# Designing a minibinder against a mycobacterial AMP-binding enzyme

The binder covers two helices and neighbouring loops on an AMP-binding enzyme from Mycobacterium marinum, a patch that mixes small nonpolar side chains, acidic groups and exposed backbone. The 92-residue minibinder faces it with its second and third helices. All structures and changes in binding here are computed, not measured.

Target sequence (possibly one domain of the enzyme): QYLGRADEQVKIRGYRIECGEVTAALTALDGVEQAIVIARDDTPGQPRLVAYYTTTSGTRLDTTDIRTSLSQVLPPYMVPAAFIEIDQLPL

Starting binder: DTLVEIAEEIIALAEEIIKEDERKGDRENAKNMKSIKRVVKRILRAARRNDDEARRRYYRKVLKRILKNIRRKFSGDFGDKIDKLIERIEDD

Substitutions are always in the binder. Each variant is built from and compared with the reference, the best design so far.

## 1. S35D+K61R

Problem: By your best estimate, does S35D+K61R strengthen, weaken or preserve binding?

Solution: It weakens it greatly, by this prediction. In the reference, Ser35 rests against target Gly20, while Lys61 only grazes target Asp30. The variant has no reliable docked model, and neither substitution can be singled out.

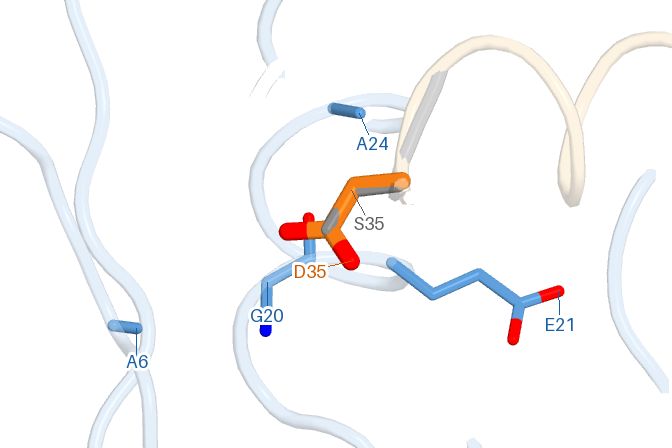
S35D overlaid on the reference pose near Gly20 and Glu21, with the old side chain gray, the new one orange and target residues blue. These views use one predicted model apiece and draw its polar contacts as dashes; a bond that most other predictions lack is treated as absent in the text.

## 2. V39S+R42Y

Problem: What does V39S+R42Y do to predicted affinity?

Solution: It lowers it sharply. On helix 2, Val39 sits against target Glu21, Ala24 and Ala25, and Arg42 forms a salt bridge with Glu21. Giving up both nonpolar packing and a charge pair may explain why no convincing complex emerges.

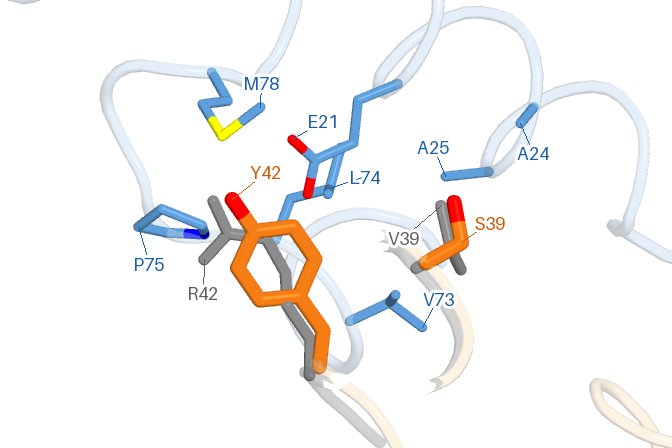
V39S+R42Y overlaid on the reference pose near target Glu21, Ala24 and Pro75.

## 3. K31N

Problem: After K31N, how well is the binder expected to bind?

Solution: Probably less well than before. Lys31 forms a salt bridge with Asp7 in a target loop. The shorter, neutral asparagine merely brushes target Arg5, so the missing charge pair is the likely cost.

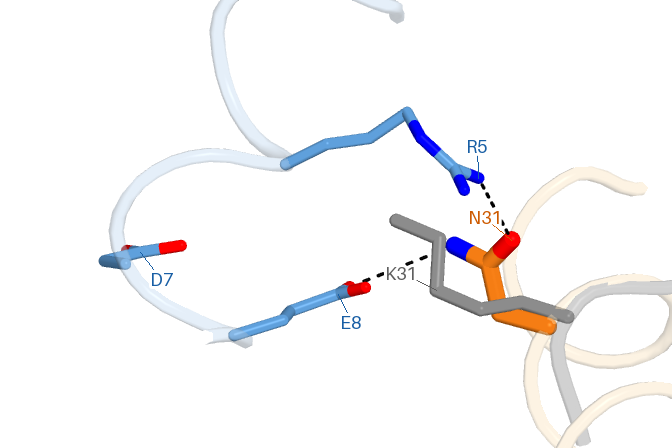
K31N beside target Arg5 and Asp7.

## 4. R65K

Problem: Would you estimate that R65K strengthens, weakens or preserves binding?

Solution: It strengthens it, by this estimate. Arg65, on helix 3, lies against target Ala28 and hydrogen-bonds to the backbone of Leu29 and Val32. Lysine keeps these contacts and adds a bond to the Thr27 backbone. Its compact charged tip may fit better among the carbonyls where the target helix ends. This variant becomes the reference.

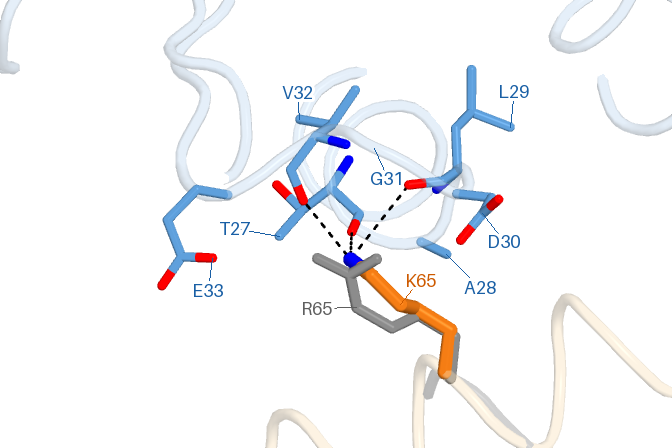
R65K with target Thr27, Ala28, Leu29 and Val32.

## 5. S35F

Problem: How does S35F affect computed affinity?

Solution: It lowers it drastically, and the binder cannot be placed with confidence. Ser35 lies close against the target helix at Gly20, where a bulky aromatic ring probably has no room.

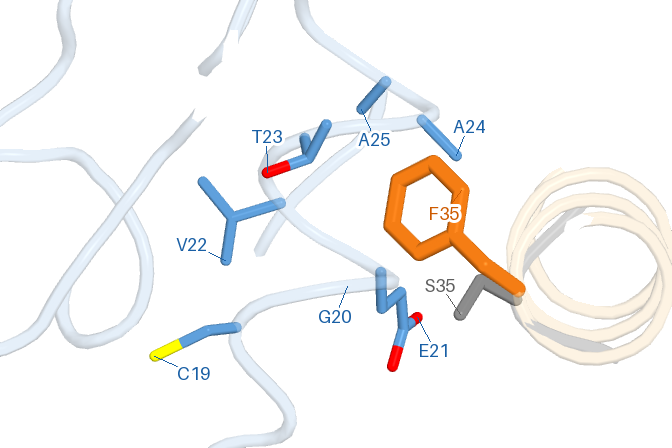
S35F overlaid on the reference pose near target Gly20, Glu21 and Ala24.

## 6. V39P

Problem: With V39P, how well should the binder bind?

Solution: Probably far less well, with no dependable pose. Proline lacks the backbone NH that a helix needs, so it likely distorts helix 2 just where Val39 meets target Glu21, Ala24 and Ala25.

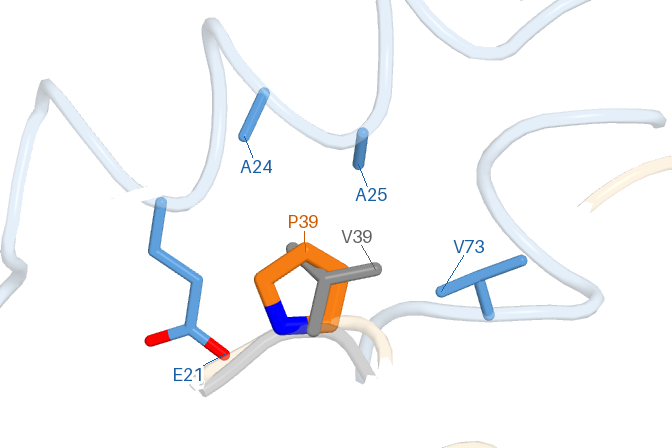
V39P overlaid on the reference pose near target Glu21, Ala24 and Ala25.

## 7. S35N+V62M

Problem: Is S35N+V62M likely to strengthen, weaken or preserve binding?

Solution: It strengthens it, in the model. Asn35 keeps serine's contact with target Gly20 and also meets Glu21, hydrogen-bonding to its backbone. Val62 hardly reaches target Ala28, whereas the longer Met62 extends to Val73. Binder Arg42 also shifts from Pro75 to Val73, and binder Tyr59 settles against Gln72. Either substitution could supply the gain, and both enter the reference.

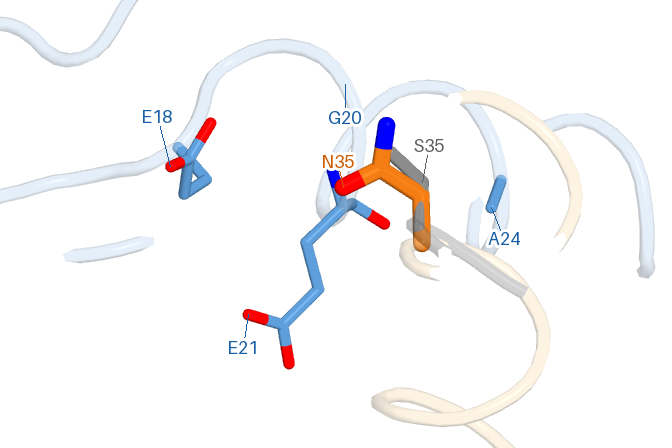
S35N with target Gly20 and Glu21.

## 8. R42E+I66H

Problem: What happens to predicted affinity with R42E+I66H?

Solution: It falls steeply, and no credible complex forms. Glutamate replaces the arginine paired with target Glu21, inviting repulsion, while polar histidine replaces the isoleucine against target Ala28. Either could be responsible.

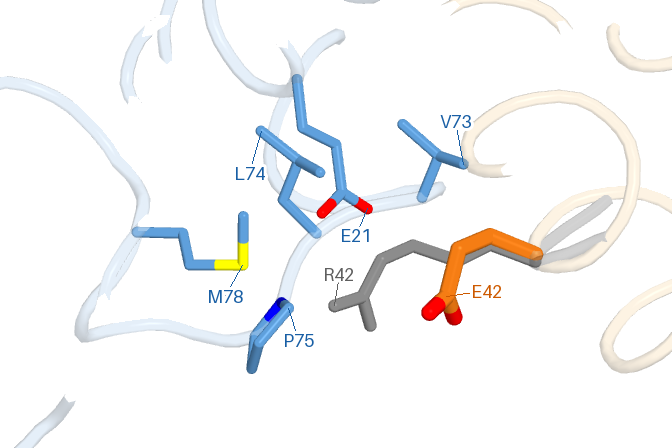
R42E overlaid on the reference pose near target Glu21, Val73 and Pro75.

## 9. R55K

Problem: After R55K, how well is the binder predicted to bind?

Solution: Probably about as well as before. Both side chains are positive and only skim target Gln72, so little changes. The reference keeps Arg55.

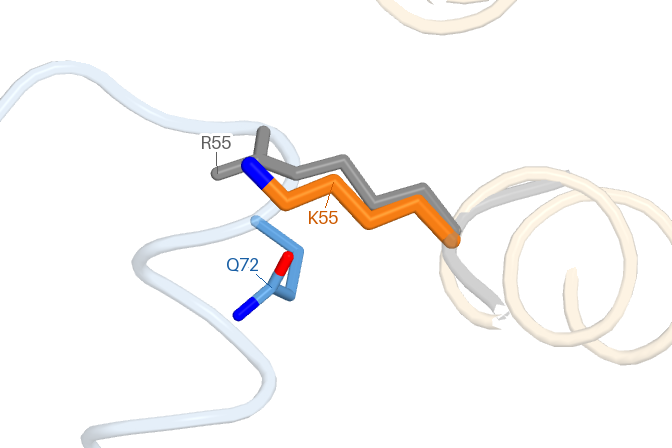
R55K beside target Gln72.

## 10. I36G+I66Q

Problem: What is your estimate for I36G+I66Q: stronger, weaker or unchanged binding?

Solution: Much weaker, by this estimate, with no trustworthy pose. Ile36 has only slight contact with target Ala24, but glycine may loosen helix 2. Glutamine puts a polar group where Ile66 covers target Ala28. The two effects cannot be separated.

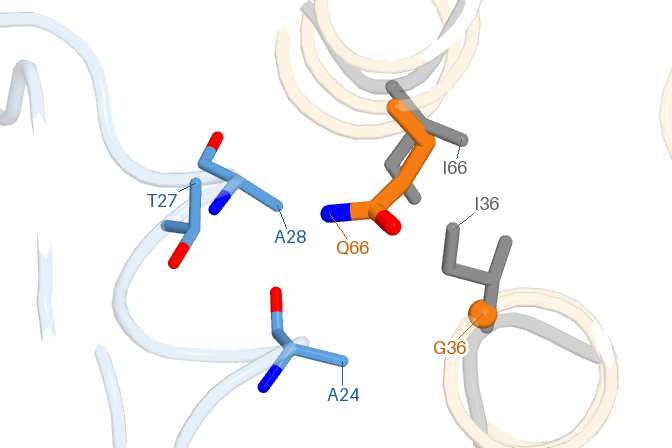
I36G+I66Q overlaid on the reference pose near target Ala24, Thr27 and Ala28.

## 11. N35D

Problem: What does N35D do to modelled affinity?

Solution: Nothing meaningful; it holds steady. Aspartate still lies against target Gly20 and Glu21, but loses the backbone hydrogen bond and approaches the like-charged Glu18. A new salt bridge from binder Arg38 to Glu18 may compensate. Aspartate is thus tolerated in this setting, which cautions against blaming it alone for variant 1. Asn35 stays.

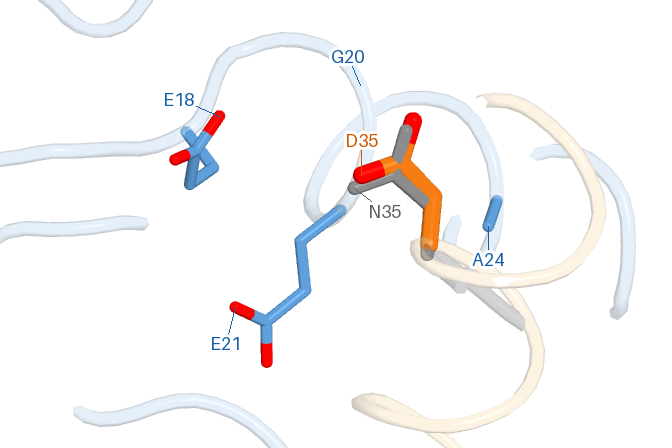
N35D with target Glu18, Gly20 and Glu21.

## 12. N69L

Problem: Once N69L is made, how well should the binder bind?

Solution: Probably much less well, and its placement becomes uncertain. Binder Asn69 hydrogen-bonds to the backbone of target Thr27. Leucine is similar in size but cannot make that bond, which suggests that the polar amide matters.

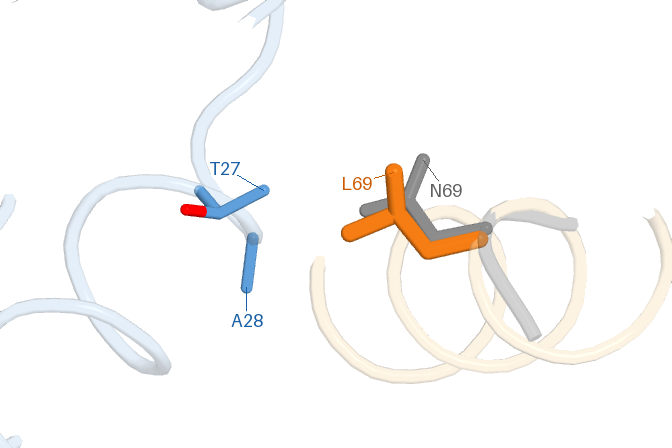
N69L overlaid on the reference pose near target Thr27 and Ala28.

## 13. Y59D

Problem: Do you expect Y59D to strengthen, weaken or preserve binding?

Solution: It weakens it severely, by this prediction, leaving no clear binding mode. Tyr59 leans on target Gln72 and hydrogen-bonds to its backbone. Aspartate is probably too short to do the same, and its negative charge is a poor partner for a backbone carbonyl.

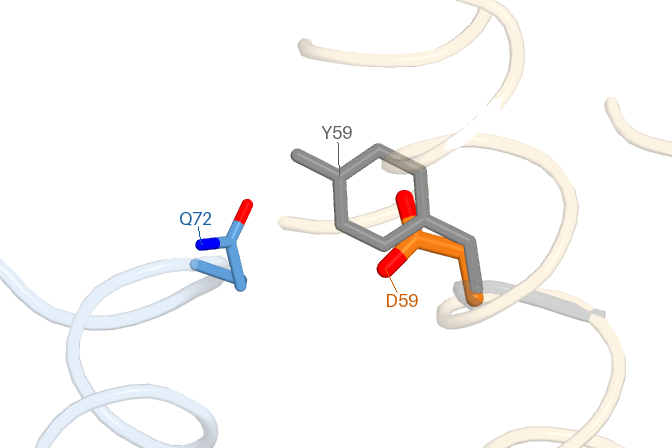
Y59D overlaid on the reference pose near target Gln72.

## 14. M62L+K65W

Problem: What effect does M62L+K65W have on predicted affinity?

Solution: It lowers it greatly, and the modelled complex is unreliable. Met62 reaches target Val73, while Lys65 bonds to the backbone of Thr27 and Val32. Leucine has less reach, and bulky tryptophan cannot mimic lysine's charged tip, but their shares of the loss are unknown.

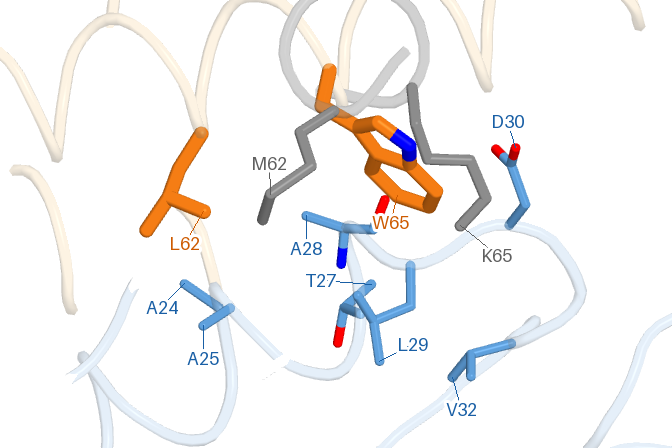
M62L+K65W with target Thr27, Ala28, Leu29 and Val32.

## 15. I36Y+Y58F

Problem: After I36Y+Y58F, how well is the binder expected to bind?

Solution: Probably better than before. Where Ile36 scarcely meets target Ala24, Tyr36 covers it and hydrogen-bonds to Thr27. Phe58 gives up tyrosine's bond to the target Ser69 backbone, but stays against Ser69 and Gln72 and adds Leu29. Binder Met62 also gains contact with Ala25 and Ala28. Fuller nonpolar packing may explain the gain, though neither substitution is tested alone. Both join the reference.

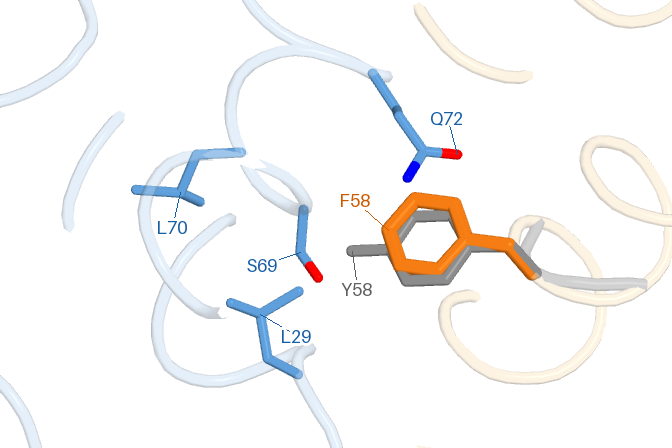
Y58F with target Leu29, Ser69 and Gln72.

## 16. R38M+R42E

Problem: By your estimate, does R38M+R42E strengthen, weaken or preserve binding?

Solution: It weakens it greatly, by this estimate, and no pose is convincing. Arg38 lies against target Glu18 and Glu21, and Arg42 pairs with Glu21. Removing two positive charges and adding a negative one probably sets the binder against this acidic patch.

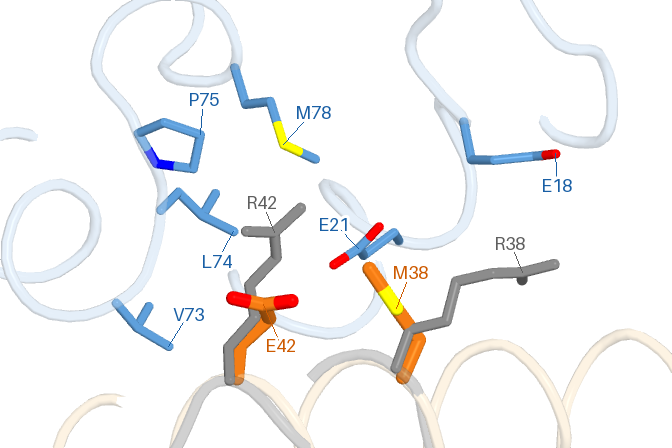
R38M+R42E overlaid on the reference pose near target Glu18, Glu21 and Pro75.

## What this target wants from a binder

The best design is variant 15, which carries S35N+I36Y+Y58F+V62M+R65K. It is predicted to bind far better than the starting binder, with a confidently modelled interface.

Final binder: DTLVEIAEEIIALAEEIIKEDERKGDRENAKNMKNYKRVVKRILRAARRNDDEARRRFYRKMLKKILKNIRRKFSGDFGDKIDKLIERIEDD

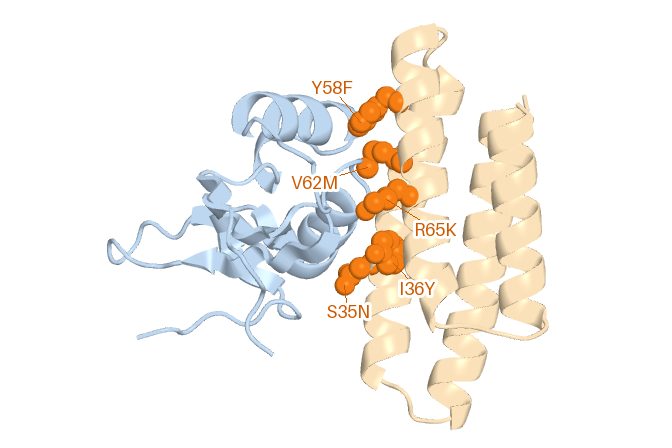
The final complex, with the target pale blue, the binder pale orange and side chains that differ from the start as orange spheres.

On helix 2, the predictions favor positive charge facing the target's acids: Lys31 for Asp7, and Arg38 and Arg42 near Glu18 and Glu21, although these arginines are only changed in double substitutions. Position 35 suits a small polar residue against target Gly20.

In the middle, they favor nonpolar packing from binder Val39, Phe58, Met62 and Ile66 over target Ala24, Ala25, Ala28, Leu29 and Val73. Binder Tyr36 adds both packing and a hydrogen bond.

On helix 3, they favor hydrogen-bond donors that reach the target backbone: Tyr59 to Gln72, Lys65 to Thr27 and Val32, and Asn69 to Thr27.

Single substitutions argue against losing the charge at binder position 31, or placing a bulky ring at 35, proline at 39, aspartate at 59 or leucine at 69. Less directly, the double substitutions warn against an acid at 42, tryptophan at 65 and polar residues at 66.